# Replacements in a minibinder against a hemerythrin-like protein

The target was a hemerythrin-like domain-containing protein from Carbonactinospora thermoautotrophica.

Target sequence: MEEKNRMARAREQQETRQEDVVDLLLRQHERIRLLFAEVLDAEGEQRGESFQRLVRLLAVHETAEEMVVHPQARPSFAGGESVVDALLLEEREAKEVLSELDRMGPDAPDFERKLIKLRDMVLAHAAHEAQYEFPGLRQGHDPGRLRLMAQAVRAAEAMAPGVEADIAVGSLASLIDHTRDVVQNVMEGRSPS

Starting binder sequence: MSKVEKVLKKAKKTYKDNPEKLERFLERVDILLKKYDLDEFDIEPIEKGNGGYLVIFIKKNKQ

The predicted pose of the binder on its target:
């Protein structure tokens, strides 16, 4: 029983190490989709808790894309520069709505309407990345490079503050700054600590 | 019809039931046109994805 559990965990670790950044980002897109549904279905304290988890995942996900994914995608295919520029404009728009939601809080009368707007923006943005950016990223880089990118994104996720932290007071900017530091250290070959 | 006119016509059809999405799309295209000069770049719509489509600018082949 314990031996089978150890073997299952070892296999999962090896599969994660073989995962490239596109696989990882697609998994994060699915987690984001599920978290939006969870926040919309929740009420009271549970809505607040699930919203904080959503804020954390979105901030880490988008920061890692800006630092790792987009710079590598720009030269990877014809038109990549403009595709990335268009994606960055979508991200800026989504960040504005996320900031509004974070400031108003989950009990505000307009919260659910703005959360639905944010969901629609984020899911459309994710589809654009999957259809137009990610295939080009894979074609432009060898598998080892794509796995290094995945390692940087995973390190950023692991180092982000927990949901229970008070993210609403200046902590979104702090989370972004910490994510940038972690990603940069991994991409430069340094340990994220 | 120019490539820009084709993109705009397609966007209006795609977003006819969502004027806010059309407005944001057009704002993004306007910003991109300030950087991607149509004398040097062709604008192309990329195939429709979930929730709309993206435009791409490809540098023209100059002889």
């Amino acid at each position: 029983m314990e031996e089978k559990n150890r073997m299952a965990r070892a296999r999962e670790q090896q599969e994660t190490r073989q995962e490239d950044v596109v696989d990882l980002l697609l998994r994060q897109h699915e987690r984001i989709r599920l978290l939006f549904a969870e926040v919309l279905d929740a009420e009271g304290e549970q809505r607040g808790e699930s919203f904080q988890r959503l804020v954390r995942l979105l901030a880490v996900h988008e920061t890692a894309e800006e630092m790792v994914v987009h710079p590598q995608a720009r030269p990877s295919f014809a038109g990549g520069e403009s595709v990335v520029d268009a994606l960055l404009l979508e991200e800026r728009e989504a960040k504005e709505v996320l900031s509004e939601l974070d400031r108003m809080g989950p009990d505000a009368p307009d919260f659910e309407r703005k959360l639905i707007k944010l969901r629609d923006m984020v899911l459309a943005h994710a589809a654009h990345e999957a259809q137009y950016e990610f295939p080009g990223l894979r074609q432009g880089h060898d598998p080892g490079r794509l796995r290094l990118m995945a390692q940087a994104v995973r390190a950023a996720e692991a180092m982000a503050p927990g949901v229970e932290a008070d993210i609403a007071v200046g902590s979104l900017a702090s989370l972004i700054d910490h994510t940038r530091d972690v990603v940069q250290n991994v991409m430069e070959g340094r340990s994220p600590s | 019809m120019s490539k820009v006119e084709k993109v705009l016509k397609k966007a209006k059809k795609t977003y006819k039931d969502n004027p806010e999405k059309l407005e944001r799309f057009l704002e993004r295209v306007d910003i991109l046109l300030k950087k991607y000069d149509l004398d040097e770049f062709d604008i192309e719509p990329i195939e429709k994805g979930n929730g709309g489509y993206l435009v791409i600018f490809i540098k023209k082949n100059k002889q």

All structures and binding outcomes here were computed predictions, with no experimental measurement behind them.

## Mutant 1

The mutant with binder replacements Ile31 to Pro and Phe57 to Tyr was predicted to bind far less well than the starting design, which remained the current lead. Ile31, in helix 2, had rested against target Leu89, and Phe57, in strand 2, had contacted target Ser82 and made a backbone hydrogen bond with it. No reliable complex emerged. Proline may have disrupted the helix, but neither replacement was tested alone.

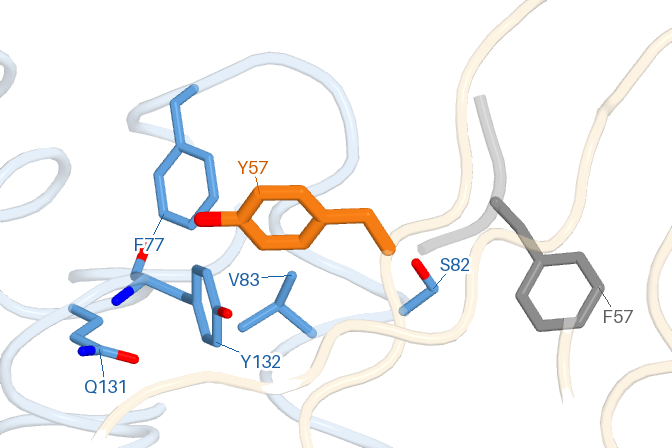
Phe57 to Tyr, overlaid on the earlier pose near target Phe77, Ser82 and Val83, with the old side chain gray, the new one orange and target residues blue. Each close-up shows one of several predicted models, with close polar atoms joined by dashes; some don't hold up in repeat predictions, and the text doesn't count them.

## Mutant 2

With Phe41 to Tyr, Lys48 to Val, Gly49 to His and Leu54 to Phe applied, modelled binding strengthened. In strand 2, Leu54 had touched target Ala86 and Tyr132, whereas Phe54 lay against Val83, Ala86, Leu87 and His128, plausibly filling this largely nonpolar patch better. In strand 1, Val48 settled on target Ala127, His128 and Gln131, where lysine had made only glancing contact. Loop residue His49 gained a backbone hydrogen bond to target Gln131, while position 41 had no consistent contact before or after. The credit could not be divided, and all four replacements entered the current lead.

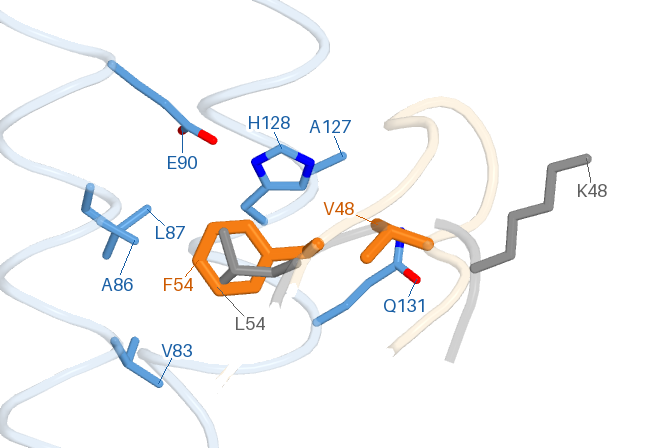
Leu54 to Phe and Lys48 to Val, with target Val83, Ala86, Leu87, Ala127, His128 and Gln131.

## Mutant 3

Replacing Tyr36 to Arg left the current lead as by far the better predicted binder. From the loop after helix 2, Tyr36 had lain against target Glu81, Ser82 and Asp85, hydrogen bonding to the backbone of the first two and to Asp85. The mutant had no dependable placement. Although arginine's charge suited this acidic patch, its flexible chain probably could not reproduce the fit of the ring and hydroxyl.

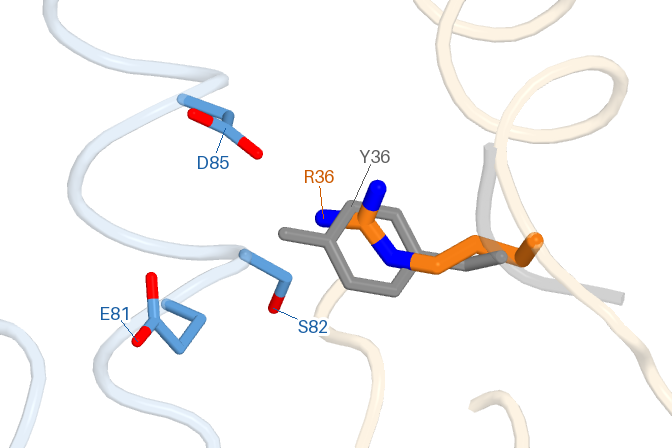
Tyr36 to Arg, overlaid on the earlier pose beside target Glu81, Ser82 and Asp85.

## Mutant 4

The replacement Ile46 to Lys was computed to be favorable for binding and joined the current lead. Both side chains, on strand 1, lay against target Tyr132. Binder Val48 and Phe54 now also reached that ring, while His49 lost its hydrogen bond to target Gln131. Lysine's long hydrocarbon stem may have let its neighbors close around the tyrosine.

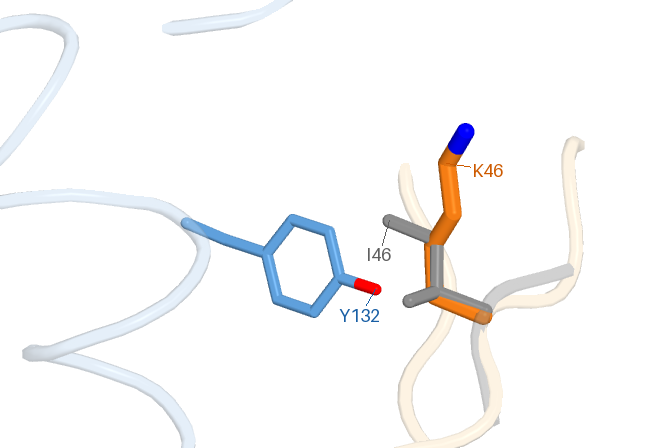
Ile46 to Lys beside target Tyr132.

## Mutant 5

For Arg24 to Asn, Glu47 to Lys, His49 to Phe and Ile56 to Lys, the model expected binding to fall sharply, and the current lead was kept. Arg24, in helix 2, had formed a salt bridge with target Glu93, and Ile56, in strand 2, had nestled against target Val83 and Tyr132. Glu47 and His49 had only grazed the area around target Gln131. The new contacts could not be resolved, but losing the bridge and placing a charge against Val83 were both plausible costs.

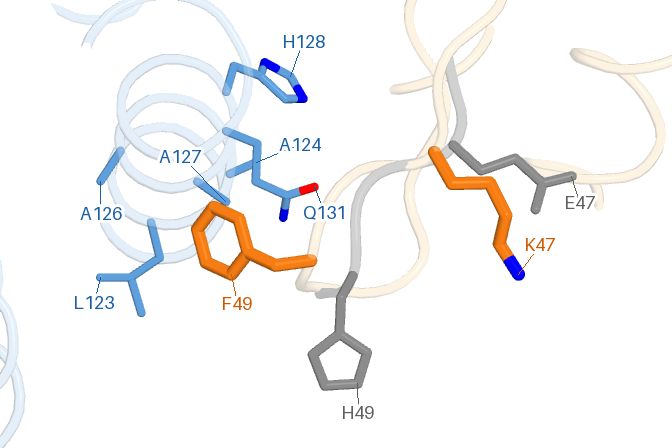
His49 to Phe and Glu47 to Lys, overlaid on the earlier pose near target Ala124, Ala127, His128 and Gln131.

## Mutant 6

The Tyr53 to Gln mutant fell far short of the current lead in predicted binding and was dropped. Tyr53, in strand 2, had only brushed target His128, yet the mutant could not be placed with any certainty. That faint contact did not explain so large a loss.

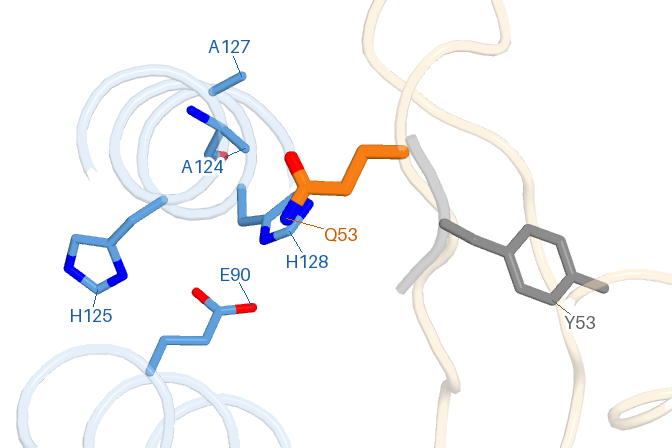
Tyr53 to Gln, overlaid on the earlier pose near target Glu90, Ala124 and His128.

## Mutant 7

When Glu20 to Tyr, Arg24 to Met, Phe54 to Trp and Phe57 to Ile were applied, modelled binding weakened greatly, so the current lead stood. The helix 2 replacements removed the charges that had paired with target Lys117 and Glu93. Tryptophan may have been too bulky for the site between target Val83, Leu87 and His128, and isoleucine changed the side chain facing target Ser82. With no trustworthy complex, no single cause could be identified.

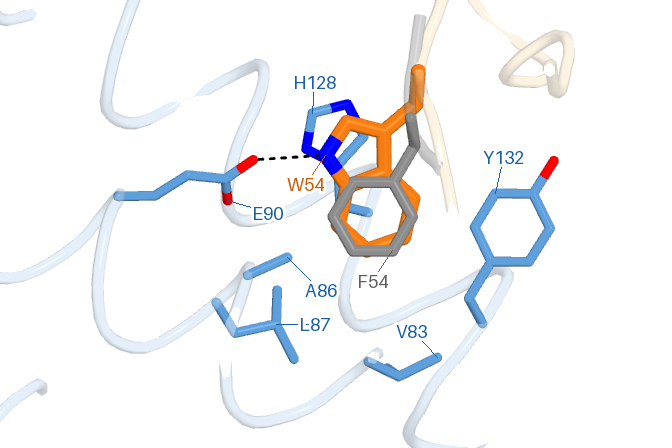
Phe54 to Trp among target Val83, Ala86, Leu87, Glu90, His128 and Tyr132.

## Mutant 8

Introducing Lys35 to Met, Asp39 to Glu, Glu47 to Ala and Phe54 to Leu left the current lead far ahead in predicted binding. The mutant's position was uncertain. Methionine could not keep the salt bridge from Lys35, in helix 2, to target Asp85, and leucine offered less surface than Phe54 to the patch around target Leu87. These seemed likelier costs than the changes at Asp39 and Glu47, which had had little or no target contact.

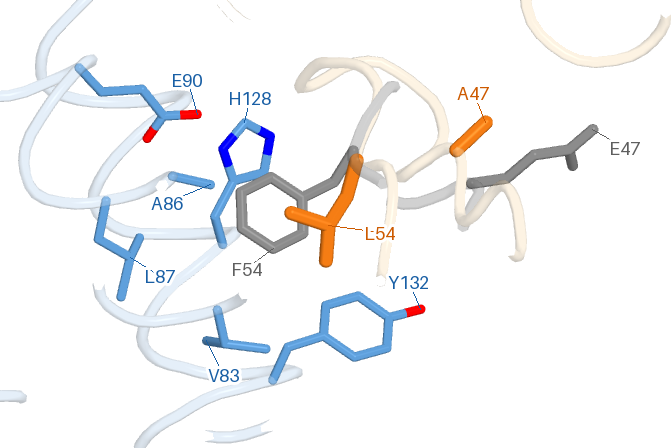
Phe54 to Leu and Glu47 to Ala, overlaid on the earlier pose near target Val83, Leu87, His128 and Tyr132.

## Mutant 9

The pair Leu38 to Pro and Tyr53 to Gln had a favorable predicted effect on binding, and both entered the current lead. Loop position 38 made no lasting target contact in either form, and Gln53 only skimmed target His128, as tyrosine had. Since Gln53 alone had fared very badly in mutant 6, Pro38 made the difference in that background. The contacts did not show why, though proline may have stiffened the loop near binder Tyr36.

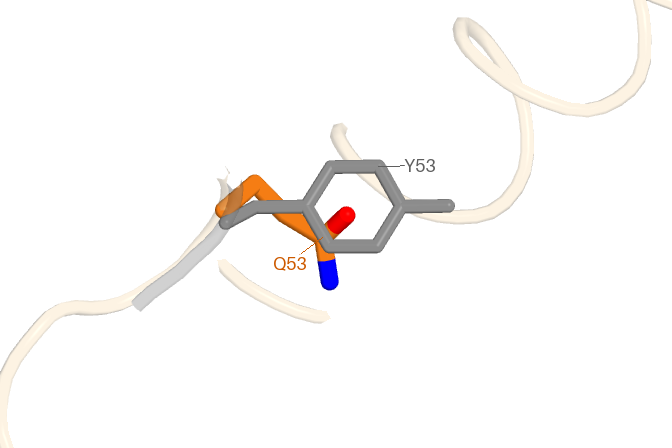
Tyr53 to Gln, with no target residue near enough to be drawn.

## Mutant 10

For Phe54 to Tyr, the model expected binding to drop steeply, and the current lead was retained. Tyr54 gained a hydrogen bond to the backbone of target Val83 and still touched Val83, Ala86 and His128, but lost Leu87 and Tyr132. Binder Tyr36 and Val48 picked up target Glu81 and Gln131, respectively. Accommodating the hydroxyl apparently shifted the ring out of its snug position, at a cost the new bond did not repay.

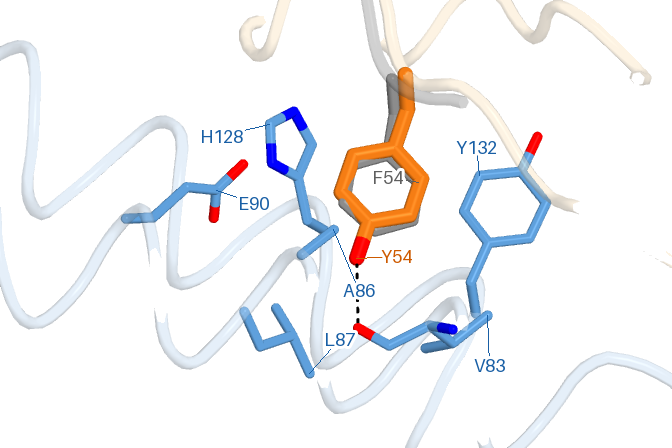
Phe54 to Tyr among target Val83, Ala86, Leu87, His128 and Tyr132.

## Mutant 11

The Arg24 to Glu mutant underperformed the current lead in predicted binding and was set aside. Arg24 had lain against target Glu93 in a salt bridge, despite the nearby positive charge of target Lys117. Glu24 bridged to Lys117 instead and lost Glu93, while binder Val48 gained target Gln131. The Glu93 pairing seemed more valuable, perhaps because binder Glu20 had already provided a partner for Lys117.

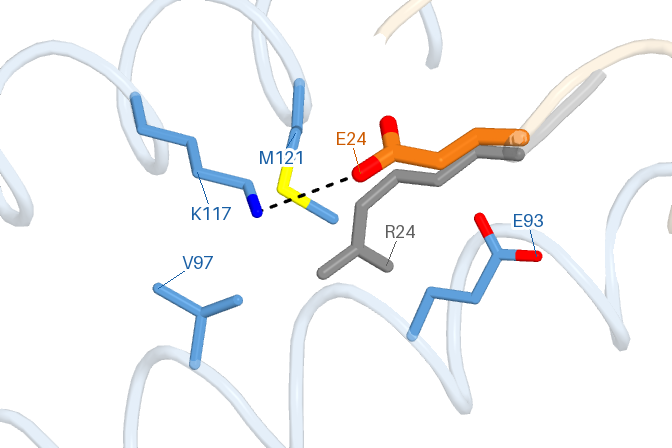
Arg24 to Glu, with target Glu93, Val97, Lys117 and Met121.

## Mutant 12

With Leu32 to Phe and Phe54 to Val applied, computed binding became much weaker, and the current lead was unchanged. Leu32, in helix 2, had fitted against target Asp85, Ala86 and Leu89. The binder now moved to another surface, with Phe32 on target Glu49, Gln52, Ile167 and Val169, and Val54 on target Ser174, Leu175 and His178. Enlarging one central side chain while shrinking another probably spoiled the original fit.

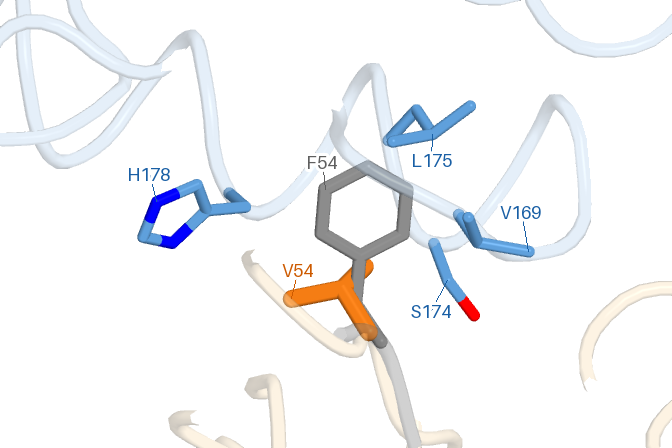
Phe54 to Val, with the old binder overlaid on the new pose near target Val169, Ser174, Leu175 and His178.

## Mutant 13

Combining Lys46 to Tyr with Phe54 to Tyr left the current lead as much the stronger predicted binder. Both original side chains had touched target Tyr132, and the mutant found no convincing arrangement. Tyr54 alone had already been very costly, so this showed only that Tyr46 did not rescue it.

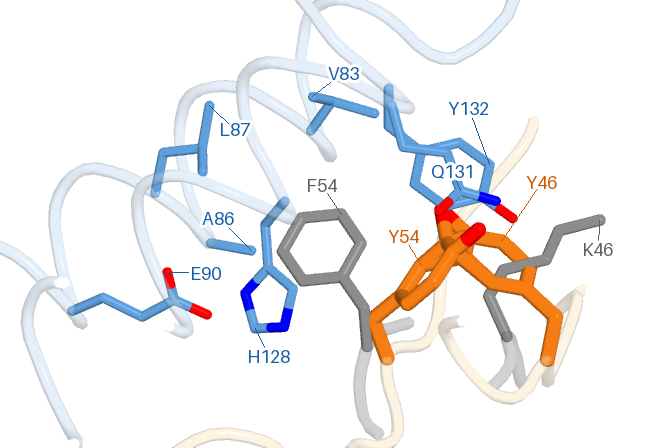
Phe54 to Tyr and Lys46 to Tyr, overlaid on the earlier pose near target Val83, Leu87, His128 and Tyr132.

## Mutant 14

The set Lys46 to Tyr, Phe54 to Leu, Val55 to Ile and Phe57 to Tyr was predicted to be strongly unfavorable for binding and was not kept. The binder sat differently. Leu54 lost consistent contact, while Tyr57 left target Ser82, took over Phe54's former site and hydrogen bonded to target Glu90. Tyr46 moved from target Tyr132 to His128, and Ile55 met target Leu89 and Glu90, where valine had only grazed Ala86. The shift suggested that this site favored an aromatic ring, though filling it this way did not suffice.

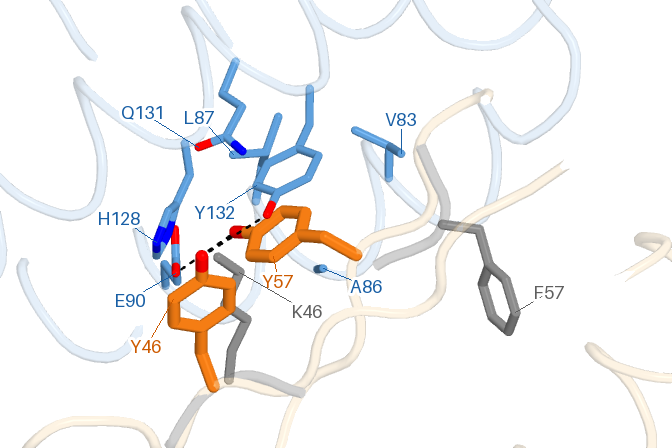
Phe57 to Tyr and Lys46 to Tyr, with the old binder overlaid on the new pose near target Val83, Glu90, His128 and Tyr132.

## Mutant 15

For Arg28 to Ala, Ile31 to Tyr, Leu32 to Ile and Ile56 to Val, the model expected binding to fall far below that of the current lead, which stayed. No credible complex formed. Arg28, Ile31 and Leu32 had surrounded target Leu89, with Arg28 also bridging to target Glu93. The replacements removed that bridge, reshaped this face of helix 2 and shortened the side chain against target Val83 and Tyr132, any of which could have mattered.

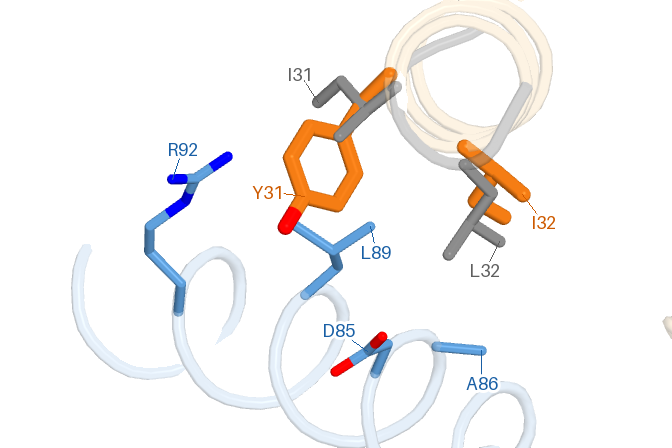
Ile31 to Tyr and Leu32 to Ile, overlaid on the earlier pose near target Asp85, Ala86, Leu89 and Arg92.

## Mutant 16

The Phe57 to Lys mutant trailed the current lead by a wide margin in predicted binding and was discarded. Its placement was unreliable. Lysine could in principle have kept the backbone hydrogen bond to target Ser82, so the loss probably arose from the side chain, with the ring either covering Ser82 or supporting the binder's fold.

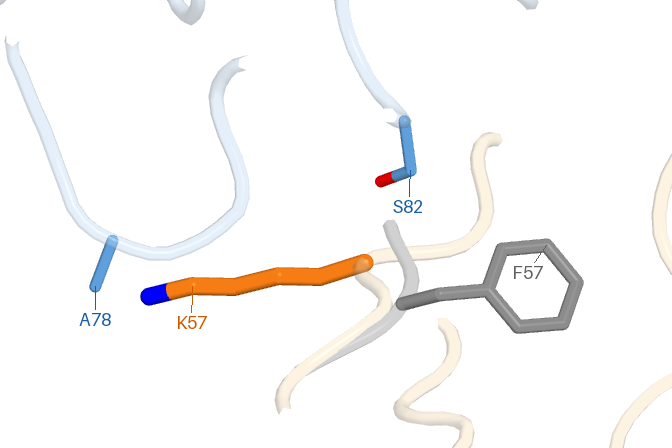
Phe57 to Lys, overlaid on the earlier pose beside target Ala78 and Ser82.

## Mutant 17

When Glu20 to Leu and Val48 to Ala were applied, modelled binding weakened, and the current lead held. Leu20 lost the salt bridge to target Lys117. Ala48 kept target Ala127 but no longer reached His128 or Tyr132. Binder Glu47 gained a backbone hydrogen bond to target Tyr132, which apparently did not offset these losses, and their shares could not be separated.

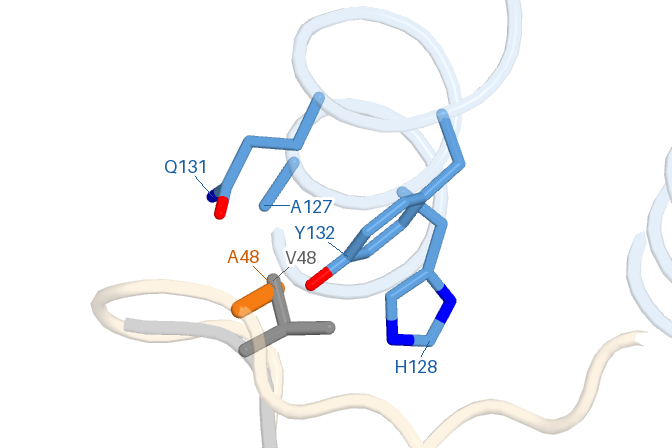
Val48 to Ala beside target Ala127, His128, Gln131 and Tyr132.

## What the predictions favored

The best design was mutant 9, which carried Leu38 to Pro, Phe41 to Tyr, Ile46 to Lys, Lys48 to Val, Gly49 to His, Tyr53 to Gln and Leu54 to Phe. It was predicted to bind far better than the starting design, with a confidently modelled interface.

Final binder sequence: MSKVEKVLKKAKKTYKDNPEKLERFLERVDILLKKYDPDEYDIEPKEVHNGGQFVIFIKKNKQ

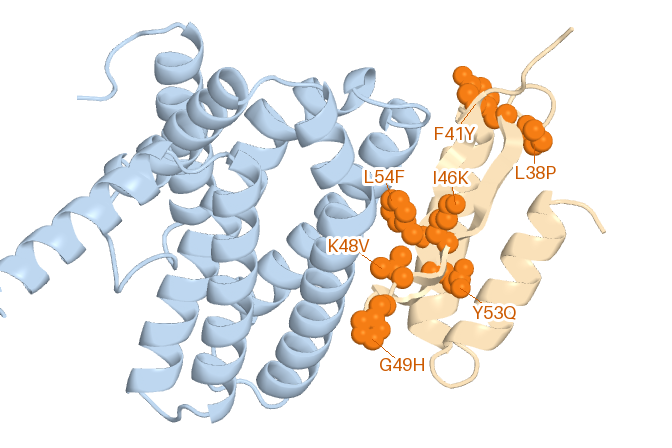
The whole final complex, with the target pale blue, the binder pale orange and side chains that differ from the start as orange spheres.

The predictions favored a closely fitted nonpolar center. Binder Phe54 filled the site formed by target Val83, Ala86, Leu87, His128 and Tyr132, while Val48, Ile56 and the long side chain of Lys46 gathered around Tyr132. On helix 2, the aliphatic Ile31 and Leu32 covered target Leu89. Binder Tyr36 and Phe57 supplied rings and hydrogen bonds around target Ser82, and exchanging either for a flexible positive side chain was very costly.

Around this center, the favored design matched charges: binder Arg24 and Arg28 with target Glu93, Lys35 with target Asp85, and Glu20 with target Lys117. Only Arg24 was tested alone, so the others' importance was less certain.

The predictions argued against adding a hydroxyl at binder position 54, reversing the charge at 24, or using Gln53 without Pro38. Smaller or larger residues at 54 also fared poorly, though always alongside other replacements. New hydrogen bonds or salt bridges were not favored when they came at the expense of existing close contacts.